# Substitutions in a nanobody directed at bacterial acylphosphatase

The target, a bacterial acylphosphatase: MIKAMHFLITGLVQGVGFRYATREKAQQLGICGWVKNRADGRVELWAEGNAVALDQLTIWLQQGPPAARVDHVTIERADIKQYTEFQIKELT

The starting nanobody binder, numbered sequentially along its chain: QVQLVESGGGMVQPGGSLRLSCAASGFTFSSYAMSWVRRAPGKGPEWVSYIDYKNGEQIYADSVKGRFTISRDNAKNTLYLQMNSLKPEDTALYYCARRGDDGSSNGFYWGQGTQVTVSS

The predicted pose of the binder on its target:
Amino acid sequence: MIKAMHFLITGLVQGVGFRYATREKAQQLGICGWVKNRADGRVELWAEGNAVALDQLTIWLQQGPPAARVDHVTIERADIKQYTEFQIKELT
Amino acid sequence: QVQLVESGGGMVQPGGSLRLSCAASGFTFSSYAMSWVRRAPGKGPEWVSYIDYKNGEQIYADSVKGRFTISRDNAKNTLYLQMNSLKPEDTALYYCARRGDDGSSNGFYWGQGTQVTVSS
């Protein structure tokens, strides 16, 4: 069963390859959704996948890529949007 | 307050077996899926195994399939990991974990961990 989760990642998480590493990990796990930088310095993530895939992603996010320092991961259940790929979102 | 206490670790030779236990309290254990996660020296956390609470579905990382068995006893609020055919690569601090998806957690609840060391 596919579930949706919404994440906010706090710490030294921008400018360290976080979004690209997250997309790579999500693709490995078959997770769809998106990741973006926020103006407040956090990384925001939407992930849709089965329970095991989401758990694996959540565990990875506790550390992120080597250059990051993850201080806090906030997670909330979300209503599925049926994304078909995982994208890095940009503000335009 | 969610509390998870792992035990049963130790030192074994390659090919040996260990059974890990995790005592859970402070939440309705039977309403949560549970996982085992390990952290090898110098590495980030690695998911090992998962057991669902509704249908009891058991899922394993490829690296442990056929060697490890996750189980639970809801009457005792206890999670187990039977580890057979242990390899040096299984050396790690093993954590019992519950997802924190209620908006008040840092992603997962887990305990202090129990050390498993596989060496000749």
């Amino acid at each position: 069963m596919i579930k949706a989760m919404h994440f906010l990642i706090t710490g030294l998480v921008q400018g360290v390859g976080f979004r690209y590493a997250t997309r790579e990990k999500a693709q490995q796990l078959g997770i769809c959704g998106w990741v973006k930088n926020r103006a407040d310095g956090r990384v925001e993530l939407w992930a849709e996948g089965n329970a095991v895939a989401l758990d694996q992603l959540t565990i990875w996010l506790q550390q992120g890529p080597p250059a990051a320092r993850v201080d806090h991961v906030t997670i909330e259940r979300a209503d599925i949007k049926q994304y078909t790929e995982f994208q890095i979102k940009e503000l335009t | 307050q969610v509390q998870l206490v792992e035990s049963g670790g130790g030192m074994v030779q390659p090919g040996g077996s260990l059974r890990l236990s995790c005592a859970a309290s402070g939440f309705t254990f039977s309403s949560y899926a549970m996982s085992w996660v390990r952290r090898a020296p110098g590495k980030g956390p690695e998911w090992v195994s998962y057991i669902d609470y509704k249908n009891g579905e058991q899922i394993y990382a490829d690296s442990v399939k056929g060697r490890f068995t996750i189980s639970r006893d809801n009457a005792k609020n206890t999670l187990y990991l039977q580890m057979n055919s242990l390899k040096p690569e299984d050396t790690a601090l093993y954590y019992c974990a519950r997802r924190g998806d209620d908006g008040s957690s840092n992603g997962f609840y887990w305990g202090q961990g129990t050390q498993v060391t596989v060496s000749s």

All structures and binding outcomes described here were computed rather than measured.

## Design 1: phenylalanine 108 to serine

With phenylalanine 108 changed to serine, the nanobody was predicted to be a far inferior binder to the starting sequence, which served as the template. Phe108, in the CDR3 loop, had rested against Asp55, Thr58 and Ile59 of a target helix. Serine probably could not cover that surface, and no reliable binding pose emerged.

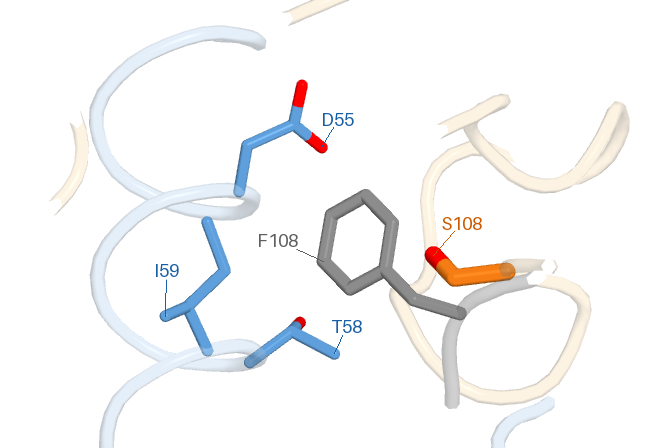
Phenylalanine 108 (old side chain, gray) to serine (new, orange), overlaid on the template's pose beside target Asp55, Thr58 and Ile59 (blue). Dashes in these pictures mark polar contacts in a single prediction; the description keeps to bonds found in a majority of the models.

## Design 2: glycine 107 to asparagine

With asparagine replacing glycine 107, the modelled binder appeared to hold the target far less tightly. Gly107 of CDR3 had shared a backbone hydrogen bond with Val73 in a target strand. The variant could not be placed confidently, perhaps because such close pairing left little room for a side chain.

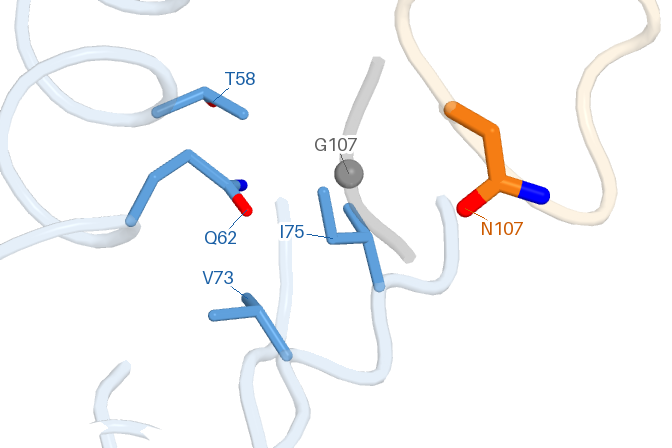
Glycine 107 to asparagine, with target Thr58, Gln62, Val73 and Ile75.

## Design 3: isoleucine 59 to glycine, asparagine 106 to histidine

Predicted affinity following these two substitutions turned out much lower. The binder's Ile59, in CDR2, had touched target Val52, while Asn106 in CDR3 had lain against target His72 and hydrogen-bonded to it. No dependable pose remained, and neither substitution could be singled out.

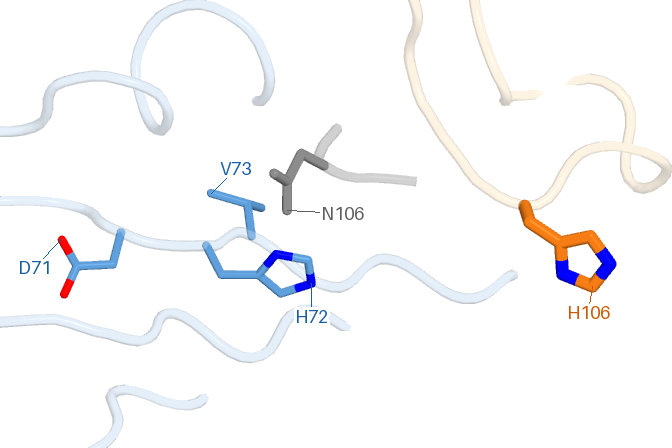
Asparagine 106 to histidine, overlaid on the template's pose near target Asp71, His72 and Val73.

## Design 4: glycine 107 to threonine

For the binder carrying threonine in place of glycine 107, computed association was strongly disfavored relative to the template. Again, replacing the residue paired with target Val73 left the pose uncertain. Two different side chains had now fared alike, suggesting a need for glycine's small size or backbone freedom.

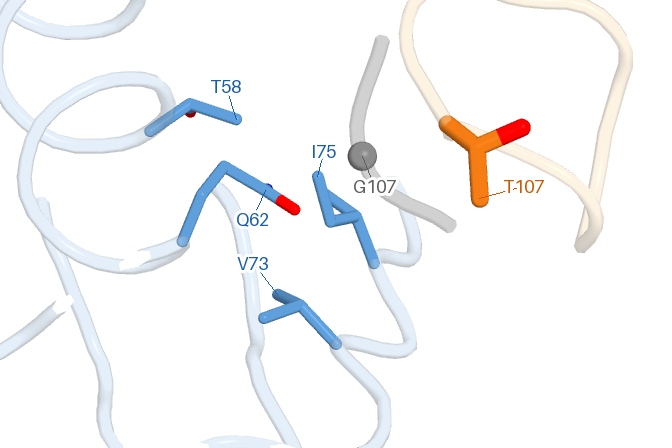
Glycine 107 to threonine, with target Thr58, Gln62, Val73 and Ile75.

## Design 5: glycine 103 to asparagine

Against the template, glycine 103 to asparagine likely tied on predicted binding. Gly103 of CDR3 had hydrogen-bonded to target Ile75, backbone to backbone, whereas asparagine found no lasting partner. Binder Trp47 also lost target Val52, and binder Arg99 lost target Met5 and Ala51. These losses did not explain the tie, and the template was retained.

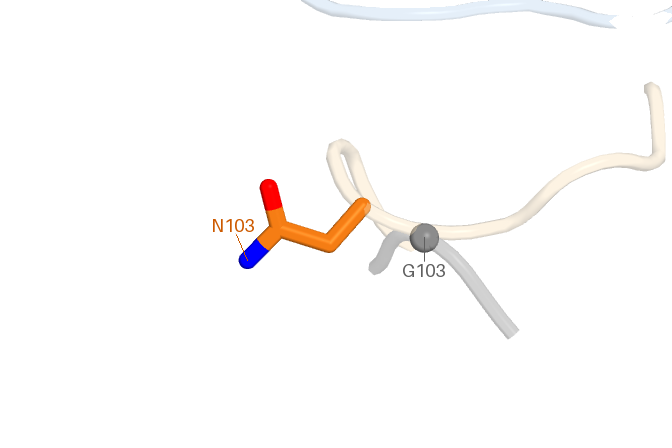
Glycine 103 to asparagine, with the template overlaid on the new pose and no target residue close enough to draw.

## Design 6: arginine 99 to leucine, aspartate 101 to glutamine, aspartate 102 to tyrosine

With these three CDR3 substitutions installed, the binder was expected to prove far inferior. Arg99 had formed a salt bridge with target Asp55 and contacted target Met5 and Ala51. Asp101 had paired with target Arg77, while Asp102 only grazed target Ile75. Removing two salt bridges plausibly accounted for the lack of a credible pose, although the individual effects were inseparable.

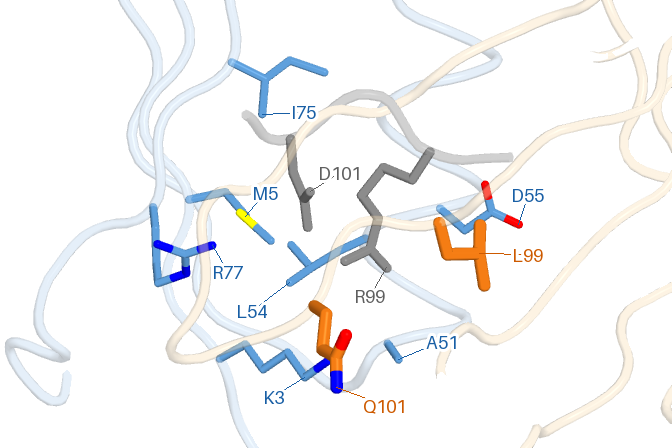
Arginine 99 to leucine and aspartate 101 to glutamine, with target residues including Met5, Ala51, Asp55 and Arg77.

## Design 7: serine 35 to asparagine, asparagine 106 to serine

With this pair of substitutions, the modelled binder appeared to grip the target far more tightly. Ser35 in CDR1 had scarcely reached target Asp55; the longer asparagine lay against it and formed a hydrogen bond, as suits an amide beside a carboxylate. In CDR3, position 106 exchanged its contacts with target His72 for a backbone hydrogen bond to target Gln62, and the backbone of binder Ser105 bonded to His72 instead. Either substitution could have driven the gain, and both entered the template.

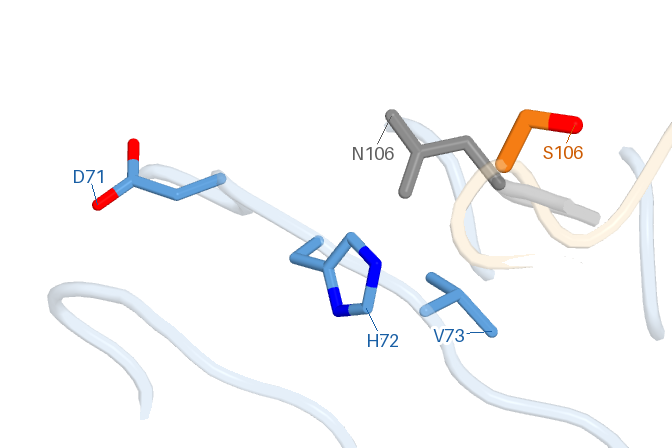
Asparagine 106 to serine, with target Asp71, His72 and Val73.

## Design 8: serine 104 to leucine, serine 105 to leucine, serine 106 to asparagine

Computed affinity following these three CDR3 substitutions turned out higher. Position 104 stayed marginal, and Leu105 leaned on target His72 without serine's backbone hydrogen bond. Asn106 kept the bond to target Gln62, nestled against Gln62 and His72, and made two hydrogen bonds to the backbone of target Val73, which binder Gly107 released.

Elsewhere, binder Asp102 engaged target Glu76 and Arg77, while binder Asp101 left target Met5. Binder Arg99 reached target Leu54 and escaped the like charge of target Lys3. The benefit may therefore have come from reseating the whole loop. All three substitutions were carried forward.

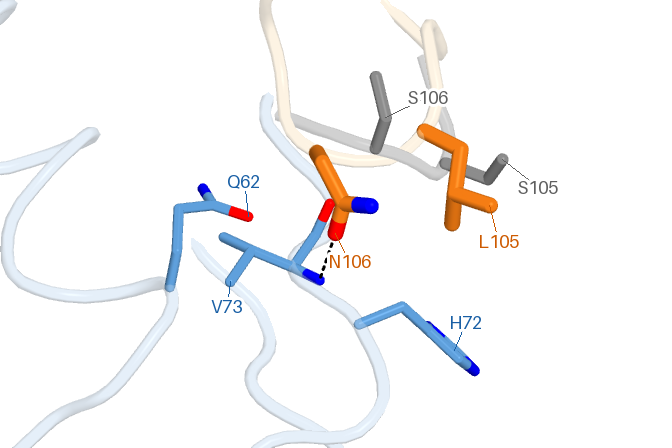
Serine 106 to asparagine and serine 105 to leucine, with target Gln62, His72 and Val73.

## Design 9: leucine 105 to isoleucine, asparagine 106 to phenylalanine

For the binder carrying both substitutions, predicted association was heavily disfavored relative to the template. Both new residues touched target His72, but position 106 lost its hydrogen bonds to target Gln62 and Val73. A bulky ring apparently could not stand in for the amide, even though binder Trp110 gained contact with Gln62.

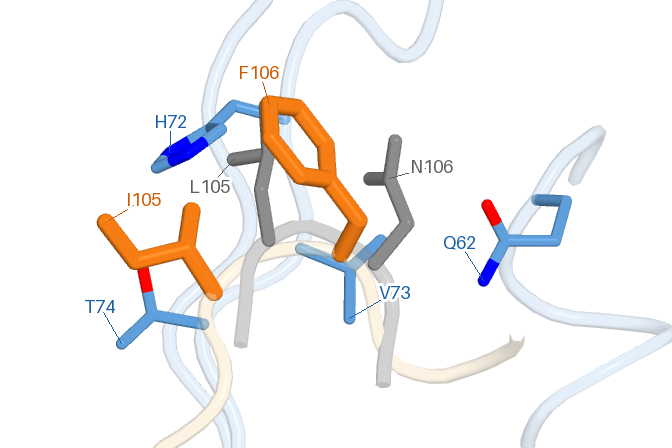
Asparagine 106 to phenylalanine and leucine 105 to isoleucine, with target Gln62, His72, Val73 and Thr74.

## Design 10: leucine 105 to isoleucine

Against the template, leucine 105 to isoleucine alone likely tied on computed binding, and it was not adopted. Both isomers offered nonpolar surface to target His72. This pointed to phenylalanine at 106 as the main liability in design 9.

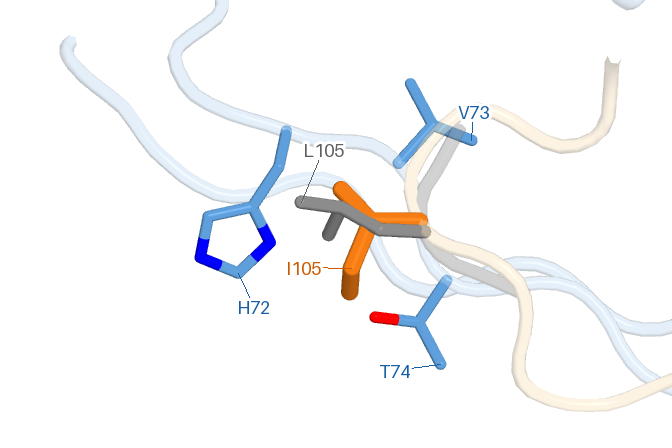
Leucine 105 to isoleucine, with target His72, Val73 and Thr74.

## Design 11: asparagine 55 to arginine

With asparagine 55 changed to arginine, the nanobody was predicted to be a superior binder. Neither residue at this CDR2 position touched the target consistently, and binder Arg99 lost some packing against target Leu54 and Asp55. The contacts thus did not explain the gain. Arg55 joined the template.

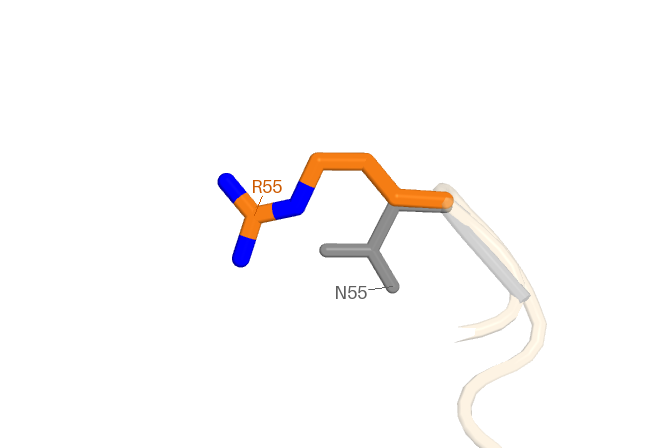
Asparagine 55 to arginine, with no target residue near enough to draw.

## Design 12: tyrosine 53 to aspartate, leucine 105 to isoleucine

With these two substitutions, the modelled binder appeared to bind less tightly. Ile105 preserved the contact with target His72 and had been neutral in design 10, so suspicion fell on Asp53 in CDR2. Position 53 had no stable target partner before or after, implying an indirect effect. Binder Arg99, for example, lost a hydrogen bond to target Thr58 while regaining packing against target Leu54.

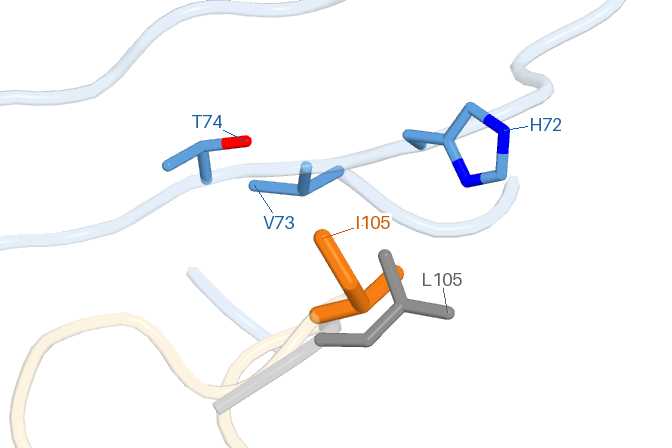
Leucine 105 to isoleucine, beside target His72, Val73 and Thr74.

## Design 13: arginine 99 to histidine

Predicted affinity following the substitution of arginine 99 to histidine turned out far lower. Arg99 had engaged four target residues: Met5 by packing, Asp55 by a salt bridge, and Thr58 and the Leu54 backbone by hydrogen bonds. Histidine merely brushed Asp55, presumably because it is shorter and mostly uncharged.

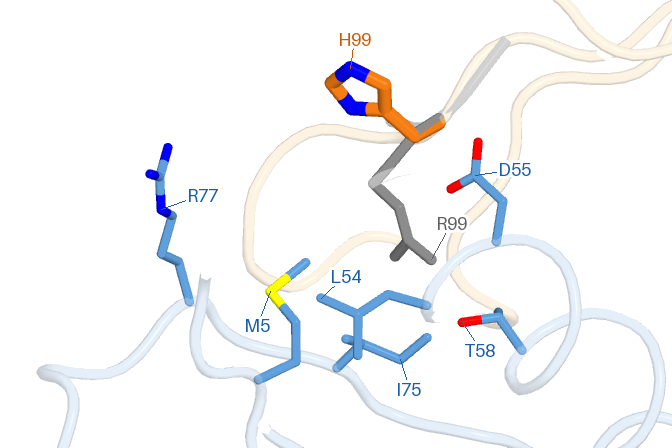
Arginine 99 to histidine, with target residues including Met5, Leu54, Asp55 and Thr58.

## Design 14: tyrosine 50 to leucine, asparagine 106 to tyrosine

For the binder carrying this pair, computed association was strongly disfavored relative to the template. Tyr50 in CDR2 had covered target Ala51 and Val52, and Asn106 had linked target Gln62 and Val73. No trustworthy pose was found. A ring at 106 was again suspect, but Leu50 may have contributed.

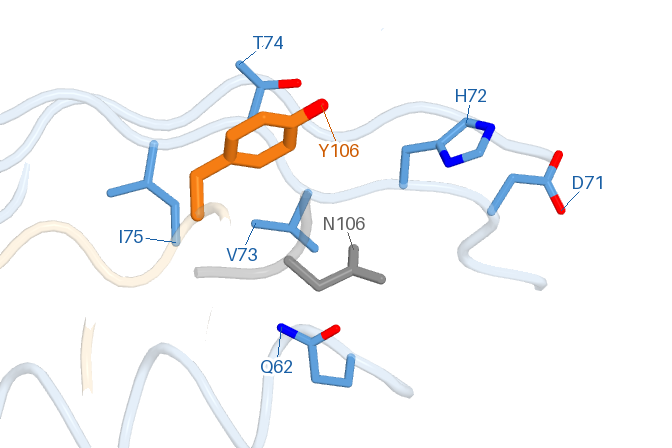
Asparagine 106 to tyrosine, overlaid on the template's pose near target Gln62 and Asp71 through Ile75.

## Design 15: aspartate 101 to serine

Against the template, aspartate 101 to serine likely tied on predicted binding. Asp101's original salt bridge with target Arg77 had dwindled to a glancing contact, so serine, which held no target residue, probably sacrificed little. The template kept aspartate.

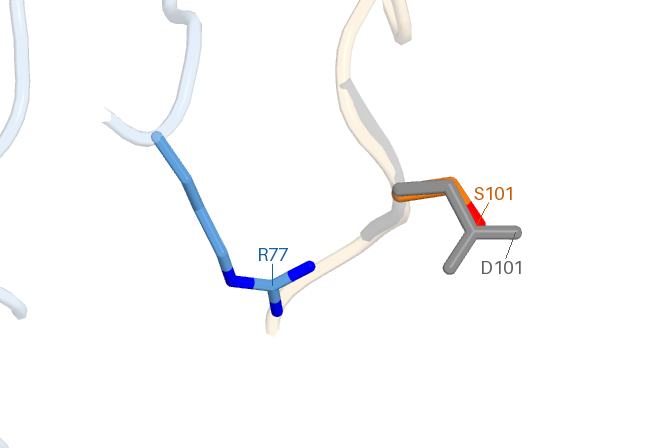
Aspartate 101 to serine, with target Arg77.

## Design 16: phenylalanine 108 to serine

With phenylalanine 108 changed to serine in the current template, the binder was expected to prove far inferior. Packing against target Asp55, Thr58 and Ile59 vanished and the pose shifted. Binder Leu104 and Leu105 found new contacts, but Asn35 lost its hydrogen bond to target Asp55, and Arg99 lost target Met5 and Leu54. The ring seemed to position the surrounding interface.

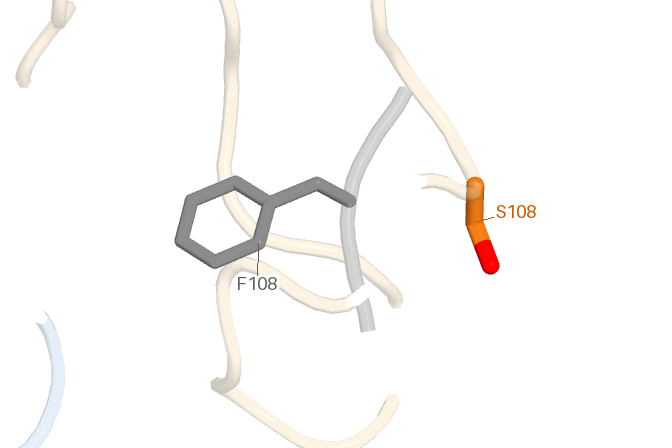
Phenylalanine 108 to serine, with the template overlaid on the new pose and no target residue close enough to draw.

## Design 17: tyrosine 53 to asparagine, lysine 54 to tyrosine, leucine 105 to glycine

With these three substitutions, the modelled binder appeared to hold the target less tightly. The two CDR2 positions still made no persistent contact, while Gly105 traded packing against target His72 for a backbone hydrogen bond. Binder Arg99 moved from target Met5, Leu54 and Thr58 to Ala51 and Ile75. These changes may have outweighed an added hydrogen bond from binder Asn106 to target Gln62, though no substitution was isolated.

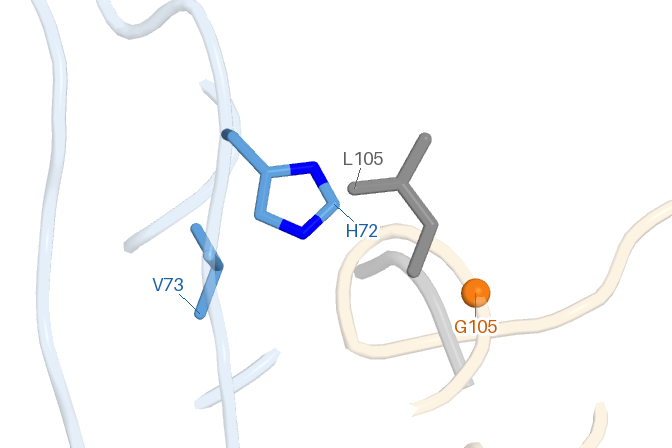
Leucine 105 to glycine, with target His72 and Val73.

## Design 18: asparagine 35 to tyrosine, tyrosine 50 to phenylalanine, leucine 105 to valine

Computed affinity following these substitutions turned out much lower. Their own contacts changed little: Tyr35 still bonded to target Asp55, Val105 touched target His72, and Phe50 kept target Val52 while losing Ala51. However, binder Arg99 lost target Met5, Leu54 and Thr58. Crowding by the larger Tyr35 was one possible cause, untested in isolation.

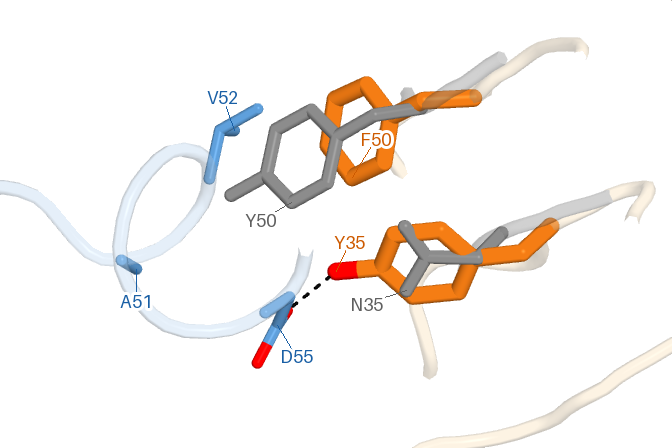
Asparagine 35 to tyrosine and tyrosine 50 to phenylalanine, with target Ala51, Val52 and Asp55.

## Design 19: asparagine 35 to tyrosine, glycine 107 to phenylalanine

Against the template, this pair likely lost heavily on predicted binding. Asn35 had bonded to target Asp55, and Gly107 had lightly touched target Val73 and Ile75. The variant had no convincing pose, perhaps because one or both rings exceeded the available space.

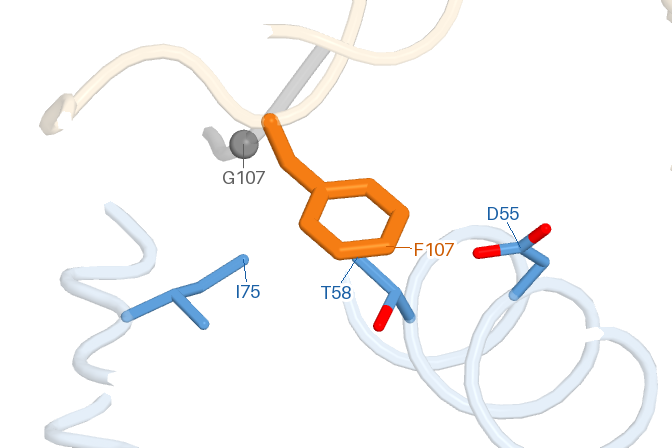
Glycine 107 to phenylalanine, with target Asp55, Thr58 and Ile75.

## The final design and the target's preferences

Design 11 was the best overall, with a confidently modelled interface and far better predicted binding than the start. It carried serine 35 to asparagine, asparagine 55 to arginine, serine 104 to leucine and serine 105 to leucine; position 106 had returned to asparagine.

Final sequence: QVQLVESGGGMVQPGGSLRLSCAASGFTFSSYAMNWVRRAPGKGPEWVSYIDYKRGEQIYADSVKGRFTISRDNAKNTLYLQMNSLKPEDTALYYCARRGDDGLLNGFYWGQGTQVTVSS

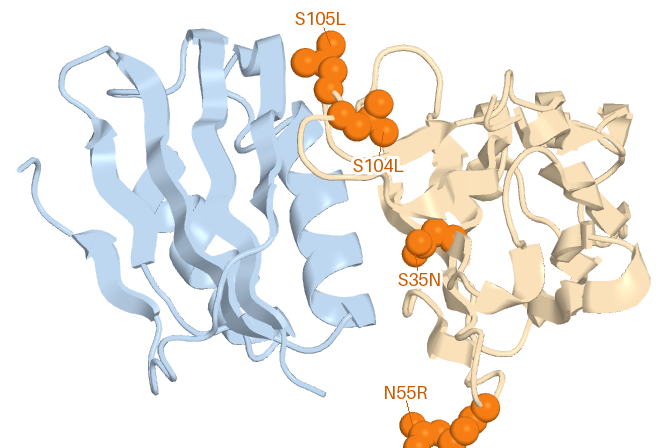
The final complex, with the target pale blue, the binder pale orange and side chains differing from the start as orange spheres.

The predictions favored a binder that gripped both a target helix and the neighboring strand. Around target Asp55, they favored a long, positive arginine at binder position 99, an aromatic phenylalanine at 108 and, less certainly, a compact hydrogen-bonding asparagine at 35. Binder Tyr50 and Ile59 covered target Val52, while framework Val37, Pro45 and Trp47, never varied, supplied nonpolar contact with target Ile59.

Along the strand, the predictions favored glycine at binder position 107, a small polar residue such as asparagine at 106, and leucine or isoleucine at 105 against target His72. Binder Asp102 supplied the final salt bridge to target Arg77. Binder positions 101 and 103 each tolerated a substitution, and Arg55 helped for reasons the contacts left unclear. The changes to avoid were a side chain at 107, a ring at 106 or possibly 35, a small residue at 108, and loss of arginine's reach and charge at 99.